Q: The target is fluorescence recovery protein from an unclassified Synechococcus, and the binder is a 73-residue minibinder.

Target sequence: MTQVDWPSTETEIARKAFHKGNERAVTVLIGVIQTKSQSLNSLESVCSLHDYLSTERYEIEGRMEFNYDTILFSLAEMMKRNLIEATDLQGLDPKKVSKIKAMSLF

Starting binder: GPSRAEQLRAQIEIAQRAVAIVTELDDEDDVPVPPGSPAGIAQADPRRKGALYRRRYRRTMRRLRRQLRRAAA

Predicted starting complex, target first:
């Protein structure tokens, strides 16, 4: 999708959900780091934390910039991770909401 | 309430309907993204959207069907 497919009202809704999802992703990441650090007890647990951080860094860096071409994908990944909810998308075109919800199941 | 097998059959039906919606994304995914962005890294796979969701769908269905076989045994 491009900017032409996004009226300004829908763009504002998507930007708000996008920022909420990114803020919550960082909050969740910090909490998981703090919890996992307290339970480190082996090389295996250290390597598990490293793998988790590498994956999370890649995911967060991939969503840092609002982009009309990838916004449906970004919102679906946030919904899959429970960083945003369906109510955060109220006012979007039903076709966009349906695509986001379907993508979030996978 | 519904049995585990009934719950799993319902989840399979929901996933099957969802894949039809996601399949519409294949025609939109052939456009290259700029290289070097995190989205462009994911798009380096030339079938990123369609191939990604088809692969995720197949993995989801294998898991659900395995769980259903165990629940129905």
């Amino acid at each position: 999708m491009t900017q032409v497919d996004w009226p300004s009202t829908e763009t504002e809704i998507a930007r708000k959900a996008f920022h909420k999802g990114n803020e919550r992703a960082v909050t969740v990441l910090i909490g998981v780091i703090q919890t996992k650090s307290q339970s480190l007890n082996s090389l295996e647990s250290v390597c598990s934390l490293h793998d988790y951080l590498s994956t999370e860094r890649y995911e967060i860096e991939g969503r840092m910039e609002f982009n009309y071409d990838t916004i449906l994908f970004s919102l679906a990944e946030m919904m899959k991770r429970n960083l945003i909810e369906a109510t955060d998308l109220q006012g979007l075109d039903p076709k966009k909401v349906s695509k986001i919800k379907a993508m979030s199941l996978f | 309430g519904p049995s585990r097998a009934e719950q799993l059959r319902a989840q399979i039906e929901i996933a099957q309907r969802a894949v039809a919606i996601v399949t519409e994304l294949d025609d939109e995914d052939d456009v290259p993204v700029p290289p070097g962005s995190p989205a462009g890294i994911a798009q380096a796979d030339p079938r990123r959207k369609g191939a990604l969701y088809r692969r995720r769908y197949r993995r989801t269905m294998r898991r659900l069907r395995r769980q259903l076989r165990r629940a129905a045994a």

Where do they meet?

A: The site includes two helical stretches of the target, around Phe73 to Lys80 and Ser98 to Leu105, and the loop residues Asp69, Thr70 and Phe106. Every structure and outcome here is a computed prediction, not a laboratory measurement.

Q: Does Ile14Lys, in the binder's first helix, damage binding?

A: It doesn't; predicted binding is stable. Ile14 only grazes target Leu105, whereas lysine rests against it. The pose shifts and binder Lys49 meets target Phe73, without clear benefit, so the starting design remains the incumbent.

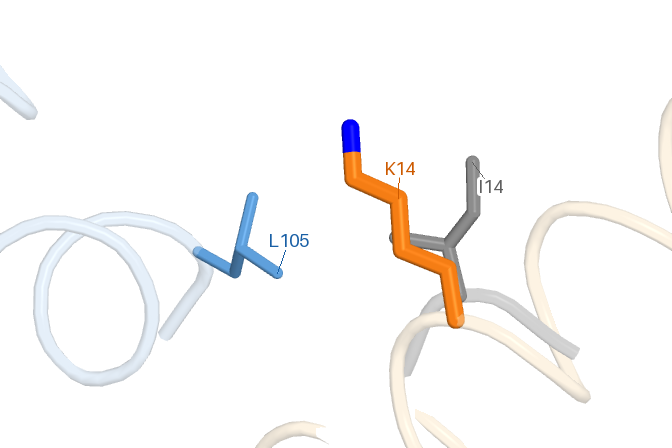
Ile14Lys beside target Leu105, with the old side chain gray, the new one orange and the target's residues blue. In every panel, a dashed line is a polar contact in that particular model; only those that persist from model to model count as bonds in the text.

Q: Does Ala18Phe help or harm?

A: It harms predicted binding. Ala18, in the first helix, sits against target Ala102 and Phe106, and the mutant has no reliable pose. There is probably too little room for a ring.

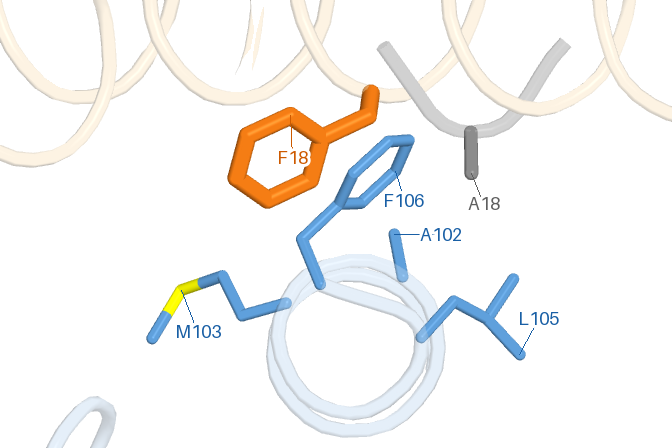
Ala18Phe with target Ala102, Met103, Leu105 and Phe106.

Q: Would Arg56Asp, in the second helix, make a poorer binder?

A: Yes, a poorer one is predicted. Arg56 forms a salt bridge with target Glu77, lies against Phe106 and hydrogen-bonds to its backbone, despite the like-charged Lys80 nearby. The mutant cannot be placed confidently; a short, negative aspartate would plausibly lose those contacts and repel Glu77.

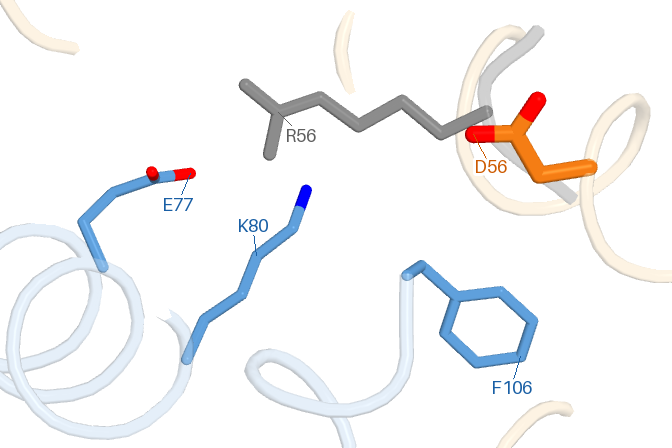
Arg56Asp with target Glu77, Lys80 and Phe106.

Q: Will the target be bound less tightly after Ala15Tyr?

A: Yes, less tightly, by prediction. Ala15, in the first helix, just brushes target Phe106. Tyrosine leaves the pose uncertain, perhaps because it is too bulky for the gap.

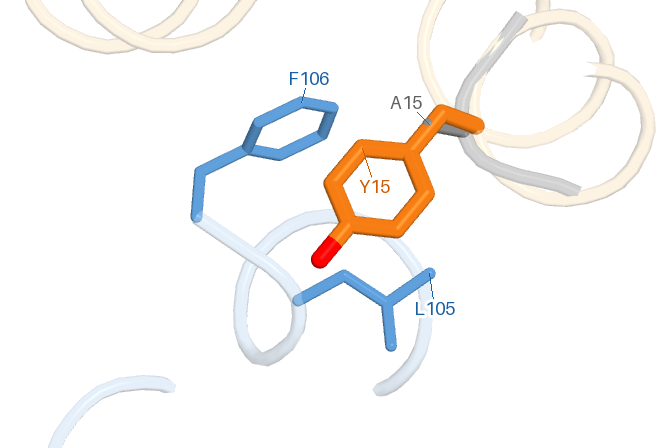
Ala15Tyr with target Leu105 and Phe106.

Q: Does Ala15Phe damage binding?

A: It does; modelled binding suffers, again without a dependable pose. Phenylalanine lacks tyrosine's hydroxyl, so their shared ring is the likelier problem.

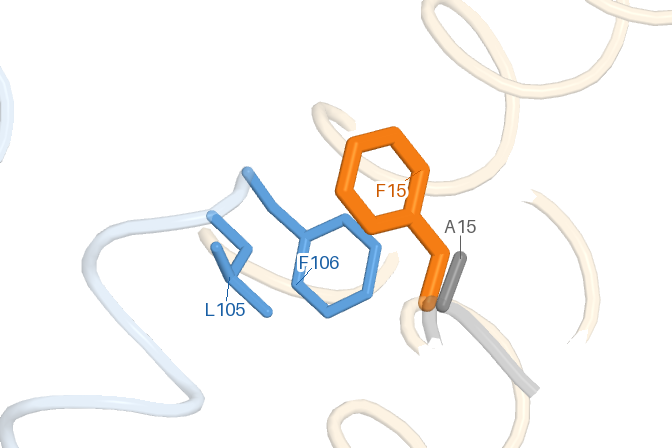
Ala15Phe laid onto the earlier design's pose, with target Leu105 and Phe106.

Q: Is Val22Tyr a help or a harm?

A: A predicted harm. Val22, in the first helix, nestles against target Ala102 and Met103. No convincing pose emerges with tyrosine, suggesting that it overfills this nonpolar spot.

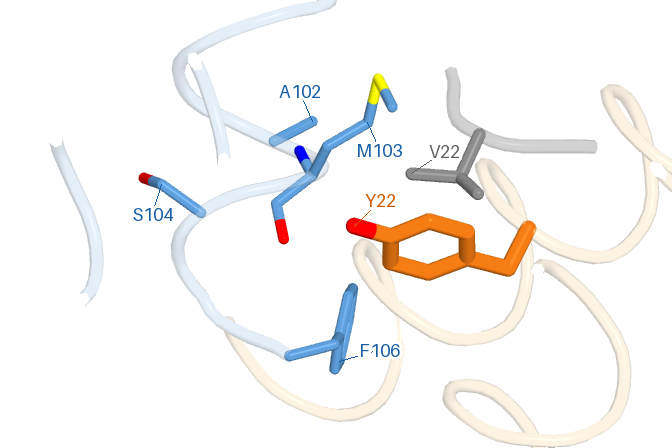
Val22Tyr laid onto the earlier design's pose, with target Ala102, Met103, Ser104 and Phe106.

Q: Suppose Ile21Leu and Arg56Met come together. Is the binder poorer?

A: Yes, it is expected to be. Ile21, in the first helix, contacts target Ser98 and Ala102, and leucine branches differently. Methionine cannot replace Arg56's salt bridge to target Glu77. The mutant's placement is uncertain, and neither mutation can be blamed alone.

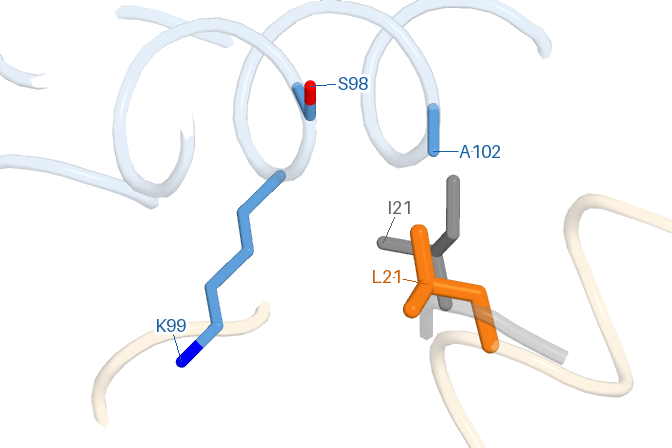
Ile21Leu laid onto the earlier design's pose, with target Ser98, Lys99 and Ala102.

Q: Is binding looser after Ile21Asp with Leu25Lys?

A: Yes, it is predicted to be looser, and no trustworthy pose remains. Aspartate puts a charge where Ile21 makes nonpolar contact, while lysine replaces a loop leucine that skims the target's positive Lys99. Either could be responsible.

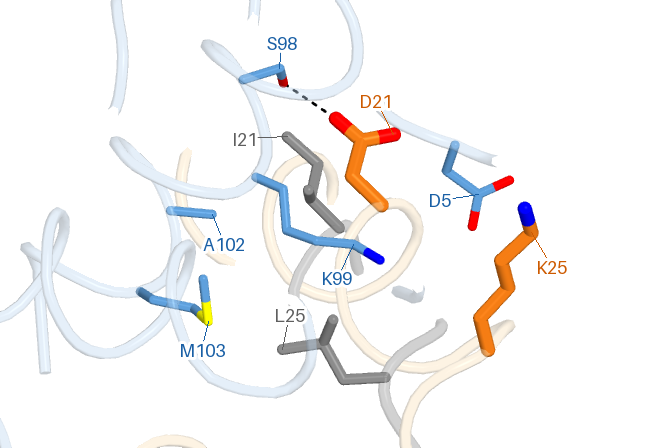
Ile21Asp and Leu25Lys with target Asp5, Ser98, Lys99, Ala102 and Met103.

Q: Do Val19Phe and Pro46Val together damage binding?

A: They don't; predicted binding improves greatly. In the first helix, Val19 hardly reaches target Phe106, but phenylalanine packs against it. In the second, Pro46 has no lasting target contact, while valine lightly touches Asp69. The pose shifts, and binder Lys49 meets target Phe73. Ring packing and removing a helical proline may both contribute. This mutant becomes the incumbent.

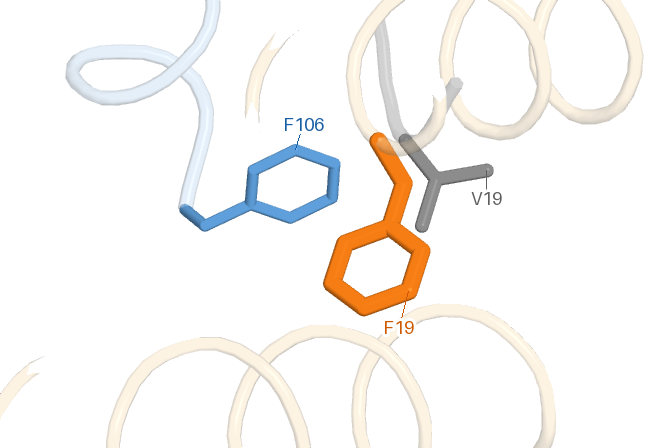
Val19Phe with target Phe106.

Q: Does adding Ala42Ser and Val46Leu help or harm?

A: Neither, really, in the prediction. Both lie in the second helix. Serine swaps Ala42's packing against target Asp69 for a hydrogen bond, and Leu46 leans on target Phe73 as the pose shifts. These contacts bring no evident advantage, so neither mutation is kept.

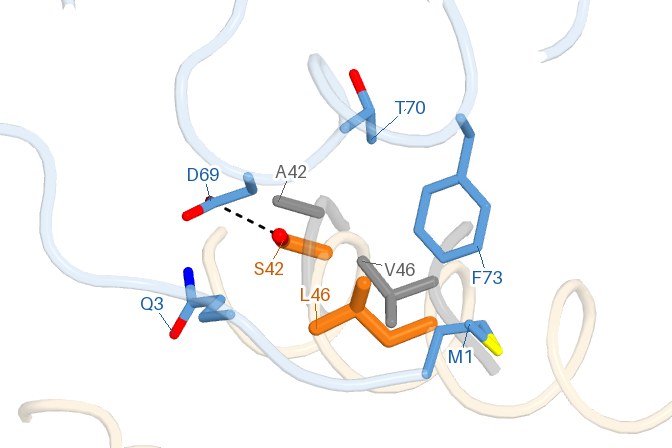
Ala42Ser and Val46Leu with target residues including Asp69, Thr70 and Phe73.

Q: Would Val22Phe make the incumbent a poorer binder?

A: Yes, a far poorer one, as modelled. Valine touches target Ala102, Met103 and Phe106; phenylalanine retains only Met103. Binder Phe19 and Tyr53 also lose Phe106, although Ile21 gains target Ser98 and Lys49 gains target Thr70. As with tyrosine here, the ring seems too large.

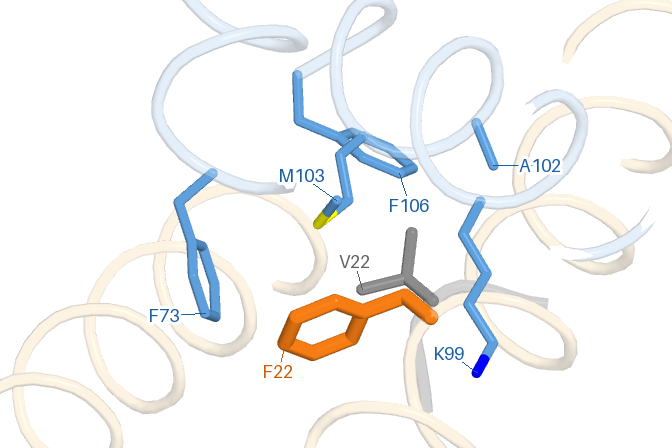
Val22Phe with target Phe73, Lys99, Ala102, Met103 and Phe106.

Q: Will the target be held less tightly after Asp45Arg?

A: No, more tightly, the prediction says. Asp45, in the second helix, scarcely meets target Thr70. Arginine lies against it and forms a salt bridge with target Asp69, though binder Val22 loses Phe106. A longer, positive side chain plausibly suits this acidic loop. This mutant is the new incumbent.

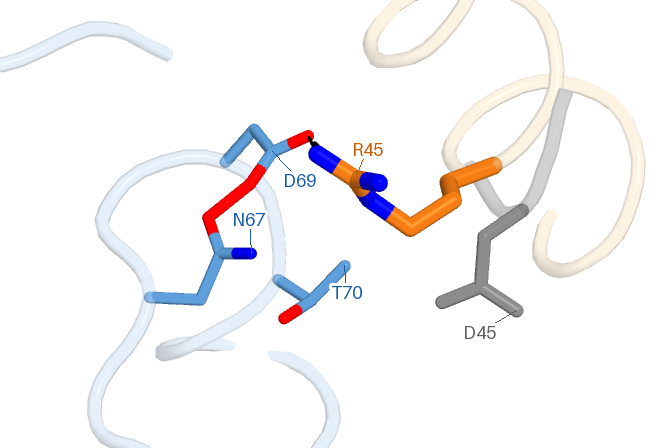
Asp45Arg with target Asn67, Asp69 and Thr70.

Q: Does Leu25Phe with Arg56Glu damage binding?

A: It does; computed binding suffers badly. Phe25 finds no consistent partner, and Glu56 loses the bridge to target Glu77 and only grazes Phe106. Binder Ala15 and Thr60 lose Phe106, while Val22 regains it. Charge reversal is a likely cause, given Arg56Asp, but the loop mutation may contribute.

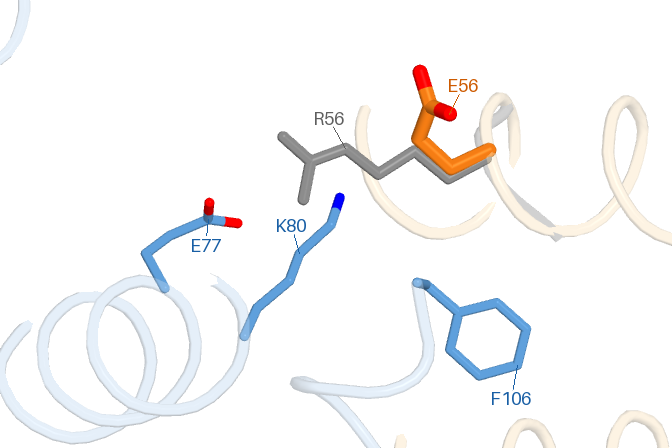
Arg56Glu with target Glu77, Lys80 and Phe106.

Q: Does Val22Ile help or harm?

A: Neither; predicted binding is about the same. Isoleucine keeps target Ala102 and Met103 and adds Phe106. Binder Leu25 and Glu28 engage target Lys95, through packing and a salt bridge respectively, and Arg45 settles against target Asp69. The small enlargement appears tolerated, but the incumbent keeps valine.

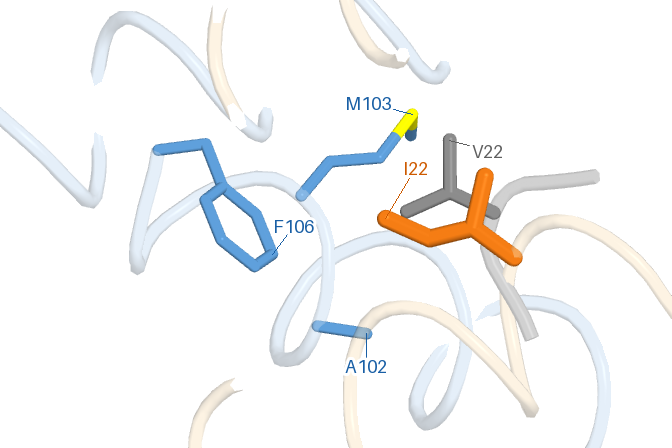
Val22Ile with target Ala102, Met103 and Phe106.

Q: Suppose Phe19Leu is present. Is the binder poorer?

A: Yes, predicted to be much poorer. Leucine loses the ring's contact with target Phe106. Binder Tyr53 also loses Phe106 and Val22 loses target Ala102, while Lys49 gains target Thr70. This single mutation supports a role for Phe19 itself, which stays: being nonpolar is apparently not enough.

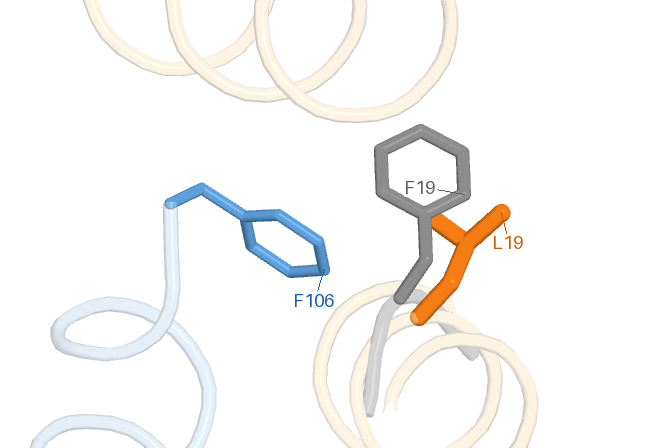
Phe19Leu with target Phe106.

Q: Will the target be bound less tightly after Gly50Gln?

A: No, tighter binding is predicted, and the mutation is kept. Gly50, in the second helix, has no stable target contact, and glutamine merely brushes Phe73. Binder Val22 regains target Phe106, while Ala42 loses target Asp69. These contacts don't readily explain the gain; replacing flexible glycine may steady the helix.

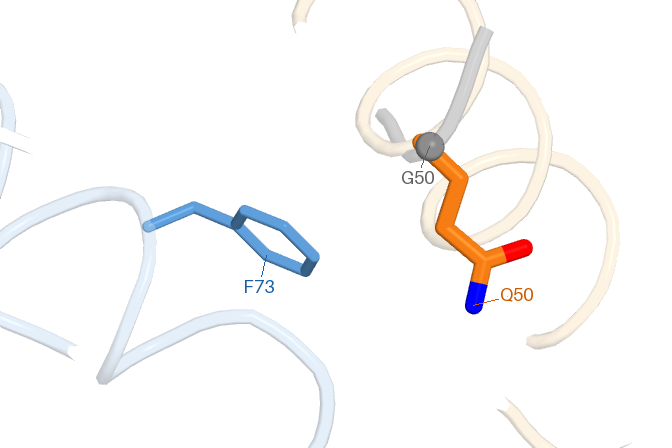
Gly50Gln with target Phe73.

Q: Which design ranks best overall?

A: The one carrying Val19Phe, Asp45Arg, Pro46Val and Gly50Gln. It ranks far above the start, with a confidently predicted interface.

Its sequence: GPSRAEQLRAQIEIAQRAFAIVTELDDEDDVPVPPGSPAGIAQARVRRKQALYRRRYRRTMRRLRRQLRRAAA

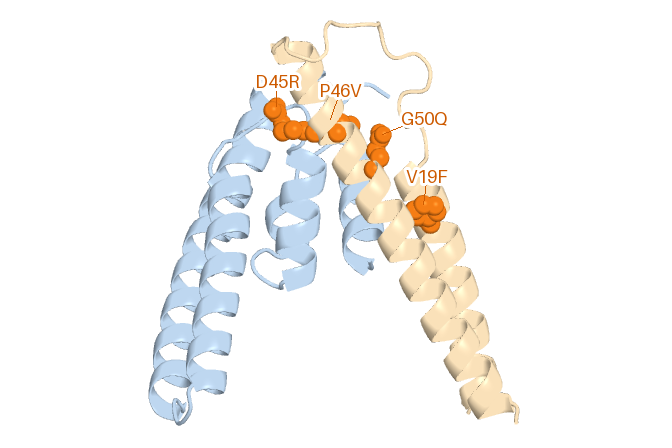
The whole final complex, with the target pale blue, the binder pale orange and side chains that differ from the start as orange spheres.

Q: What does this target want from a binder?

A: The predictions favor surrounding target Phe106 with binder Ala15, Ala18, Phe19, Val22, Tyr53, Arg56, Tyr57 and Thr60. Along the first helix, they prefer small side chains at 15 and 18, an aromatic ring at 19, and valine or isoleucine at 22, with Ile21 helping to cover target Ala102. In the binder's loop, Asp26 pairs with target Lys99.

Along the second helix, they favor Arg56 opposite target Glu77, glutamine over glycine at 50, and arginine over aspartate at 45, although the best design retains only Arg45's contact with target Thr70, without the salt bridge. Binder Val46, Lys49 and Tyr53 cover target Phe73.

They disfavor aromatic rings at binder positions 15, 18 and 22, leucine at 19, and a negative charge at 56.